Client: The target is a hypervirulence associated protein TUDOR domain-containing protein from leotiomyceta. The site spans several strands, with neighbouring loops and a short helical stretch, and the binder is a 117-residue nanobody.

Target sequence: MSEIIKDKDGQPIQEGDDVFTPIRGGKHQGEVEKIVTTQEEAKAENVKNPPKVLFTDQHGHGVSHNPETLRHVDK

Starting nanobody: EVQLVESGGGLVQPGRSLTLSCAASGSISERIPMGWYRQAPGKQRELVAAIRKSRTNYADSVKGRFTISRDNAKNSIYLQMNSLRPEDTALYYCARPSFSGGGGFYWGQGTQVTVSS

How do they meet?

Consultant: Every structure and every effect on binding discussed here is computed, not measured. Numbering runs sequentially along each chain, without an antibody scheme.

In the binder's CDR1 loop, Ser27 hydrogen-bonds to target Lys34, and Arg31 forms a salt bridge with target Glu31. In CDR2, Arg52 and Lys53 pair with target Glu33 and Glu31 respectively. In CDR3, Arg96 pairs with target Glu45, Phe99 rests against target Glu33, Leu54, Phe55 and Gly62, and Ser100 meets target Asn46. Each step is compared with the parent, the best design so far.

Client: What does Arg52→Lys/Pro97→Arg do?

Consultant: Predicted binding is stronger, and this becomes the parent. In CDR2, Lys52 keeps the salt bridge to target Glu33, packs against it and also reaches Glu31. In CDR3, Pro97 only grazes target Thr56, whereas arginine hydrogen-bonds to Thr56 and the Gly60 backbone and lies against Gly62. Its reach and hydrogen-bond donors plausibly suit these polar groups, though this step cannot divide the credit between the substitutions.

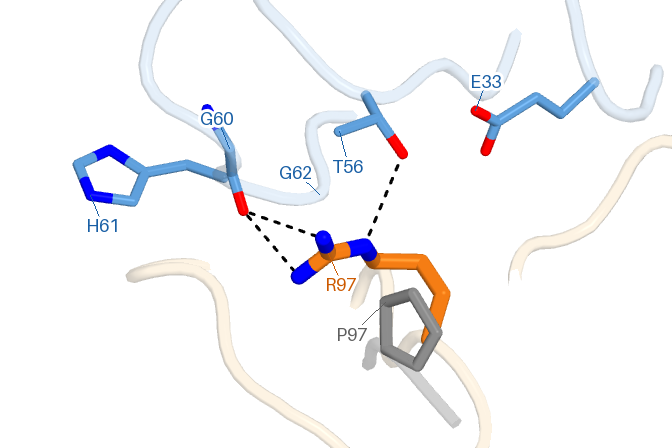
Pro97→Arg, with the old side chain gray, the new one orange, and target Glu33, Thr56, Gly60, His61 and Gly62 blue. Dashes in these pictures mark polar contacts in a single prediction; some don't hold up in repeat predictions, and the text doesn't count them.

Client: And Gly102→Lys, further along CDR3?

Consultant: Predicted binding is essentially unchanged, so the parent stays. Neither residue makes a lasting contact with the target, and the added charge apparently finds no partner.

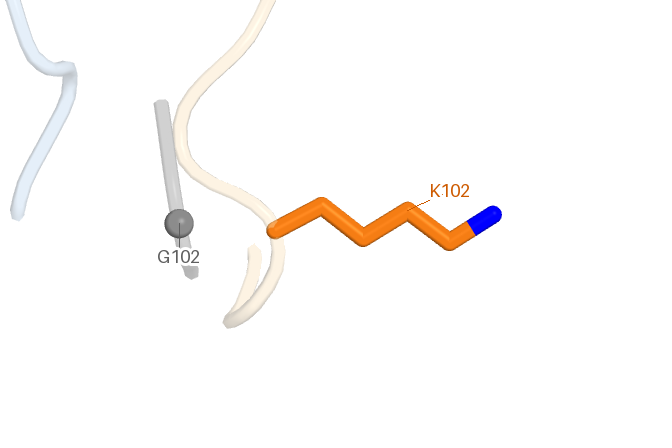
Gly102→Lys, with no target residue near enough to be drawn.

Client: What about Phe99→Thr in the same loop?

Consultant: The variant is predicted to bind far more weakly and is set aside. The parent's ring lies across target Glu33, Leu54, Phe55 and Gly62. With threonine the complex cannot be modelled reliably, so I can only infer that a small polar side chain leaves this partly hydrophobic patch uncovered.

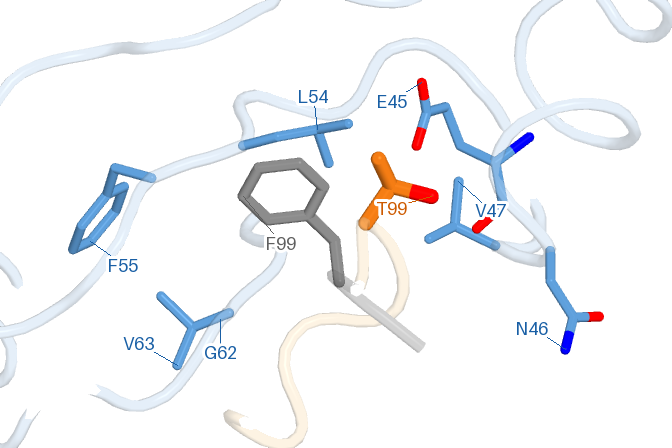
Phe99→Thr laid onto the parent's pose, near target Leu54, Phe55, Gly62 and Val63.

Client: How does Phe99→Ile fare?

Consultant: Predicted binding is much weaker, and Phe99 stays. No dependable arrangement emerges to show new contacts. Isoleucine is hydrophobic but branched, which suggests that the surface around target Leu54 and Phe55 needs the breadth of a flat ring.

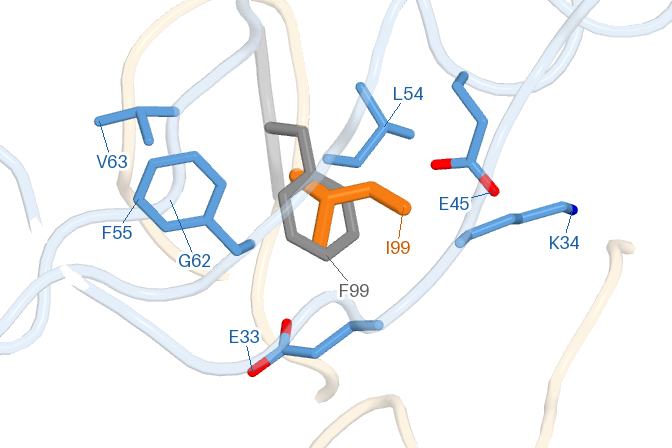
Phe99→Ile laid onto the parent's pose, beside target Glu33, Leu54, Phe55 and Gly62.

Client: What happens with Arg97→Phe?

Consultant: It greatly reduces predicted binding and is dropped. The binder's placement becomes uncertain. A phenyl ring cannot donate arginine's hydrogen bonds to target Thr56 and Gly60, which is a likely part of the cost.

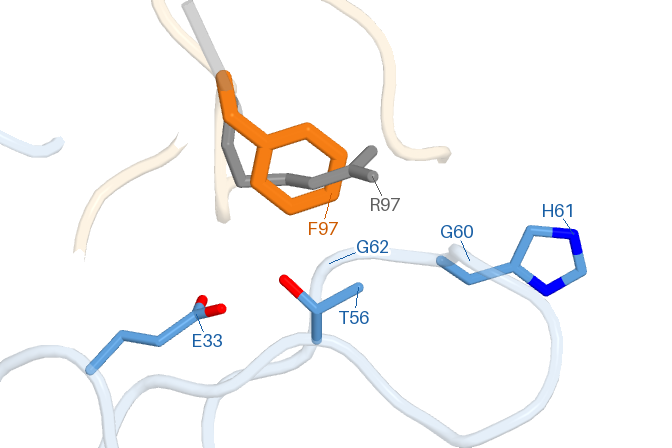
Arg97→Phe with target Thr56, Gly60, His61 and Gly62.

Client: And Arg96→Tyr/Phe99→Lys, both in CDR3?

Consultant: Predicted binding is far weaker, so neither is kept. The pair removes the charge facing target Glu45 and the ring covering Leu54 and Phe55. Either loss could matter, and there is no trustworthy model of where the replacements sit.

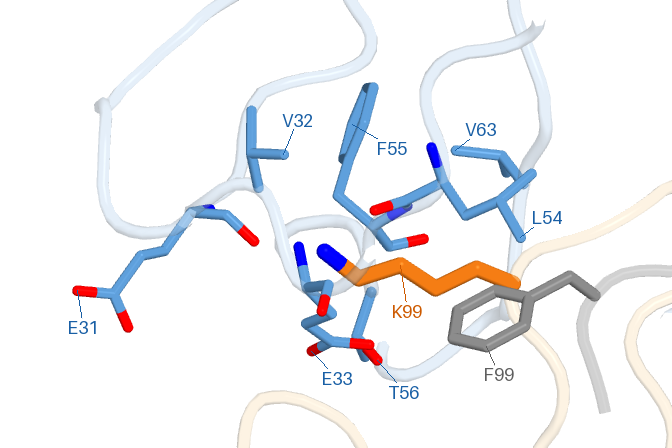
Phe99→Lys laid onto the parent's pose, near target Glu31, Glu33, Leu54 and Phe55.

Client: In CDR1, what does Ile32→Arg do?

Consultant: This design is predicted to bind much more weakly, and the parent stands. Ile32 leans against target Lys34. Arginine would bring extra length and a positive charge beside that lysine, so crowding or repulsion is plausible, although the variant has no settled pose to confirm either.

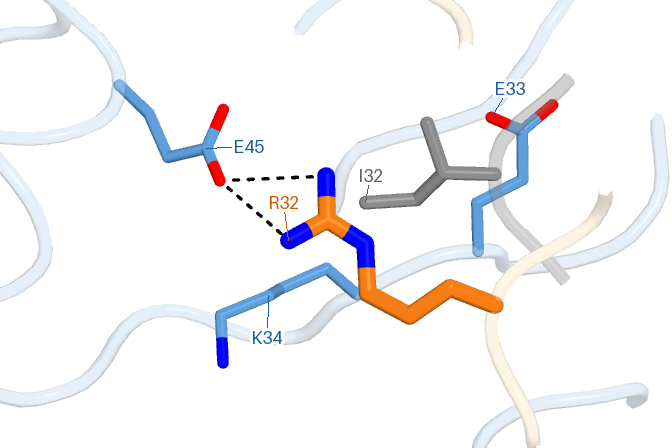
Ile32→Arg beside target Glu33, Lys34 and Glu45.

Client: What about Ile28→Val, also in CDR1?

Consultant: Predicted binding is improved, making this the new parent. Ile28 has no persistent target contact, and valine only brushes target Lys34. The larger changes are nearby: binder Ser27 now packs against Lys34 and hydrogen-bonds to target Glu45 through its side chain and backbone. Binder Ile32 loses its packing against Lys34, and binder Arg96 is no longer close to that like charge. The smaller side chain may let the loop settle differently.

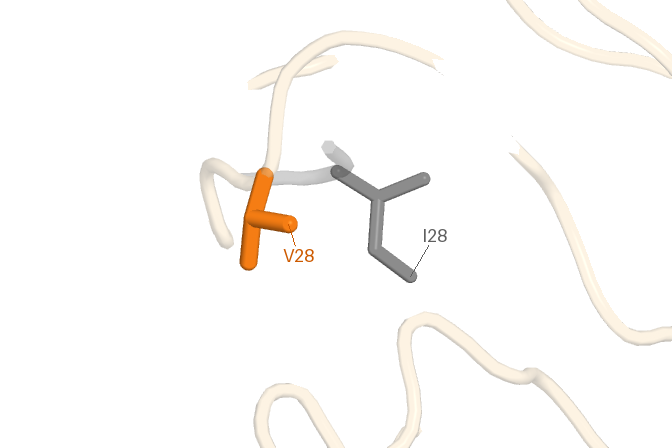
Ile28→Val, with no target residue close enough to be drawn.

Client: How does Phe99→Ser do on this parent?

Consultant: Predicted binding is sharply reduced, and serine is not adopted. The ring it replaces now also touches target Val63. Serine yields no reliable complex and is presumably too small to span the patch.

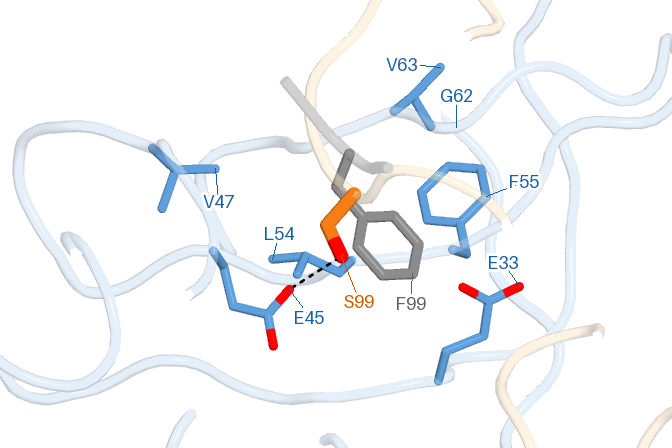
Phe99→Ser with target Glu33, Leu54, Phe55, Gly62 and Val63.

Client: And Phe99→Tyr?

Consultant: It is predicted to bind more tightly and is carried forward. Tyrosine preserves the ring's contacts with target Glu33, Leu54, Phe55, Gly62 and Val63, and adds a hydrogen bond to Glu33. A ring tipped with a hydroxyl seems well matched to a hydrophobic patch with an acidic edge. Further along CDR3, Ser100 gains a hydrogen bond to target Asn46, and Gly103 bonds backbone to backbone with target Gly62.

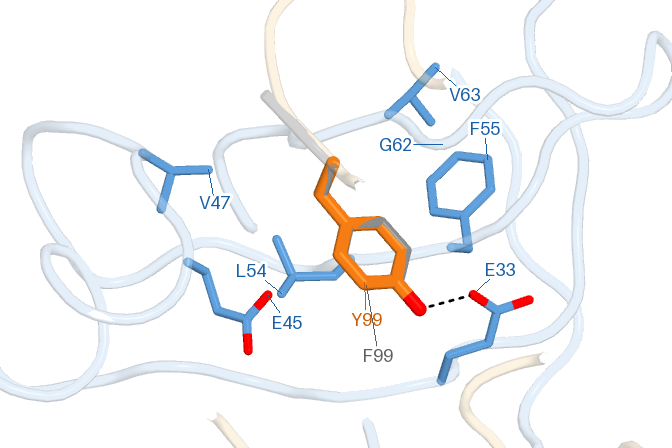
Phe99→Tyr with target Glu33, Leu54, Phe55, Gly62 and Val63.

Client: What comes of Arg96→Tyr/Tyr106→Phe in CDR3?

Consultant: Predicted binding is much weaker, so the parent is retained. Tyr96 touches and hydrogen-bonds to target Glu45, but the salt bridge is gone. Phe106 packs against target Asn46, which Tyr106 only skims. Elsewhere, binder Ser27 and Ser100 lose packing while Ile32 regains it. A neutral contact may be a poor replacement for the charge pair, though the substitutions are not separated here.

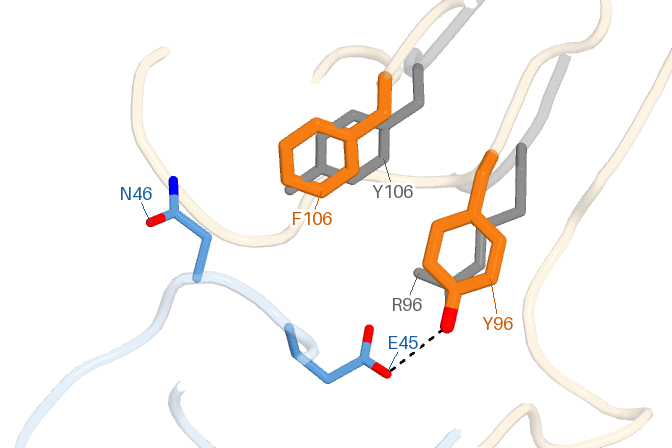
Arg96→Tyr/Tyr106→Phe beside target Glu45 and Asn46.

Client: What does Tyr99→Thr give?

Consultant: A large drop in predicted binding, so Tyr99 remains. The new contacts cannot be assigned with confidence, but threonine probably lacks the surface to cover target Leu54 and Phe55 and the length to carry its hydroxyl to Glu33.

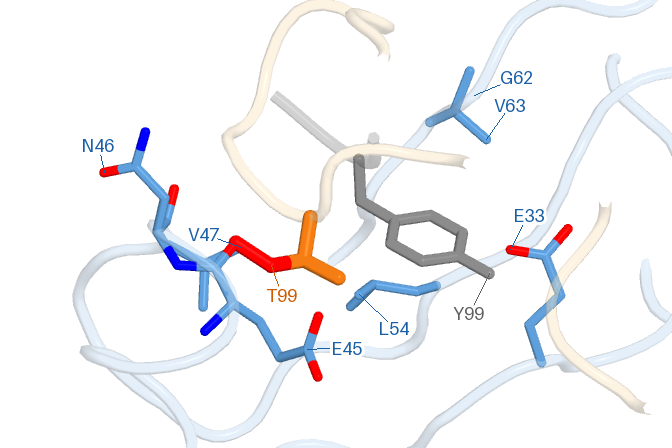
Tyr99→Thr with target Glu33, Leu54, Gly62 and Val63.

Client: And Arg96→His?

Consultant: The nanobody is predicted to bind far more weakly, and the substitution is discarded. Histidine, shorter and mostly uncharged, hardly reaches target Glu45, where arginine forms a salt bridge. Binder Ser27 also loses its hydrogen bonds to Glu45 and its packing against target Lys34. Arg96 may therefore support the neighbouring CDR1 contacts as well as supplying its own.

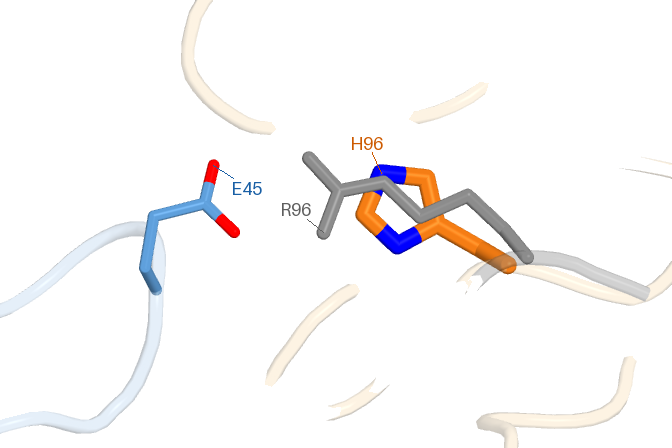
Arg96→His beside target Glu45.

Client: What about Arg97→Pro, which restores the starting residue?

Consultant: Predicted binding is reduced, so arginine stays. Proline gives up the hydrogen bonds to target Thr56 and Gly60 and the packing against Gly62, leaving a faint touch on Thr56. Binder Tyr99 gains a backbone hydrogen bond to target Ser64, but other losses include the salt bridge from binder Arg55 to target Glu31. Because Lys52 is still present, this step shows that Arg97 contributes in its own right.

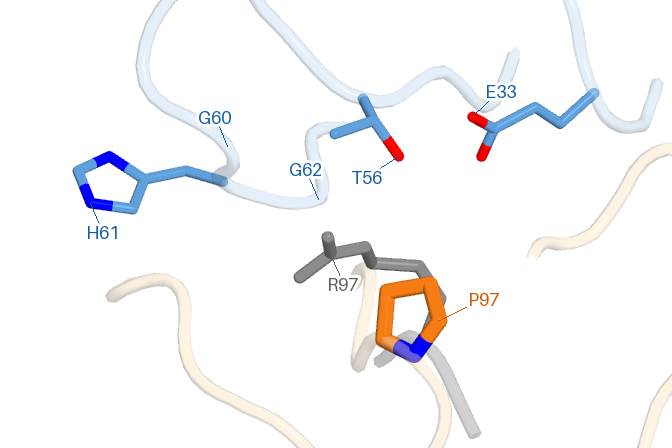
Arg97→Pro with target Thr56, Gly60, His61 and Gly62.

Client: How does Arg31→Gln/Pro33→Ser in CDR1 fare?

Consultant: Predicted binding is weaker, and neither is taken up. Arg31 pairs with target Glu31 and lies along Glu15, Gly16 and Glu33, while glutamine keeps only the Glu33 contact. Binder Pro33 also rests on Glu33, whereas serine has no stable contact. In CDR3, Ser100 and Gly103 lose their hydrogen bonds. Removing a positive charge from this acidic area probably hurts, but the proline may matter too.

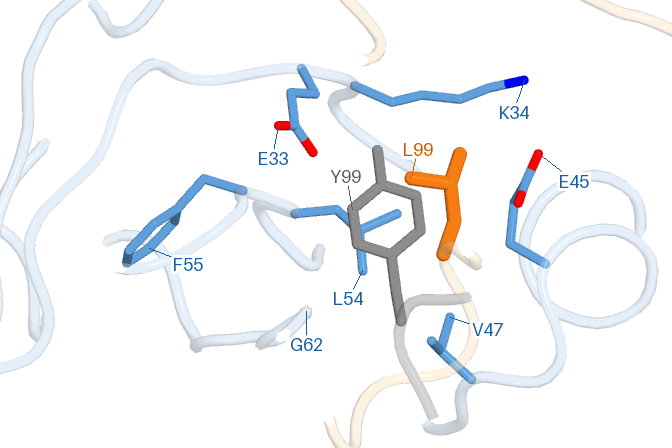
Tyr99→Leu with target Glu33, Leu54, Phe55 and Gly62.

Client: Taking Tyr99→Leu, the step that precedes that CDR1 pair on the same parent, what happens?

Consultant: Predicted binding is greatly reduced, and tyrosine is kept. Leucine gives no convincing pose. It has neither the flat ring that covers target Leu54 and Phe55 nor the hydroxyl for Glu33, again suggesting that hydrophobicity alone is insufficient here.

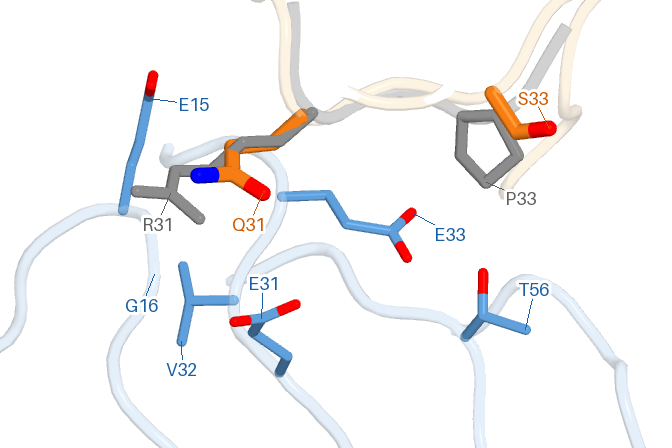
Arg31→Gln/Pro33→Ser with target Glu15, Gly16, Glu31 and Glu33.

Client: What does Ile32→Val/Arg97→Thr do?

Consultant: This variant is predicted to bind much more weakly, leaving the parent in place. Binder position 32 makes only glancing contact before and after. Thr97 just grazes target Thr56 and Gly62, without arginine's hydrogen bonds. Binder Ser27 loses its hold on target Lys34 and Glu45, and Arg96 sits near the like charge of Lys34, although binder Tyr106 gains a hydrogen bond to the Glu45 backbone. Threonine looks too short, but valine could share the blame.

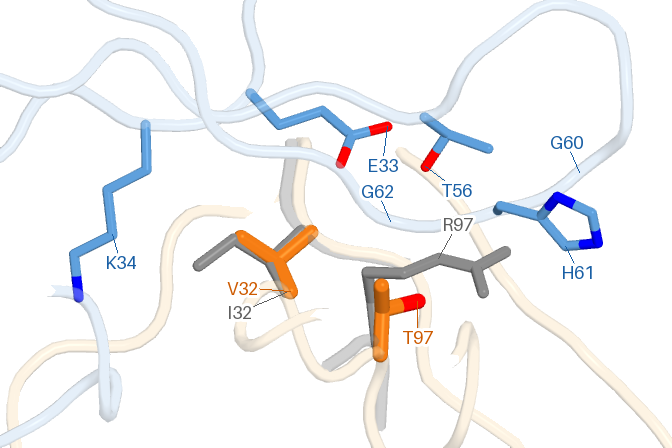
Ile32→Val/Arg97→Thr with target Glu33, Lys34, Thr56, Gly60 and Gly62.

Client: Which design is best overall?

Consultant: The one carrying Ile28→Val/Arg52→Lys/Pro97→Arg/Phe99→Tyr. It is predicted to bind far more tightly than the start, and its interface is modelled with confidence.

Final nanobody: EVQLVESGGGLVQPGRSLTLSCAASGSVSERIPMGWYRQAPGKQRELVAAIKKSRTNYADSVKGRFTISRDNAKNSIYLQMNSLRPEDTALYYCARRSYSGGGGFYWGQGTQVTVSS

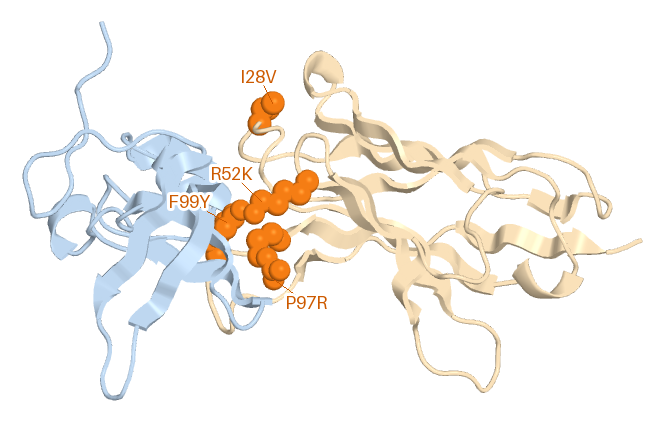
The whole final complex, with the target pale blue, the binder pale orange and side chains that differ from the start as orange spheres.

Client: So what does this target want from a binder?

Consultant: The predictions favor an aromatic ring at binder position 99, preferably tyrosine, to cover target Leu54, Phe55, Gly62 and Val63 and hydrogen-bond to Glu33. They favor arginine at 96 to pair with target Glu45, and at 97 to reach target Thr56 and the Gly60 backbone. Binder Arg31, Lys52 and Arg55 supply positive charge to target Glu31 and Glu33, while valine at 28 appears to help CDR1 settle against target Lys34 and Glu45.

They disfavor small or aliphatic residues at 99, giving up the arginine at 96 or 97, replacing Arg31 and Pro33 together, and placing arginine at 32 beside target Lys34. Extra charge without a partner, as at binder position 102, brings no predicted gain.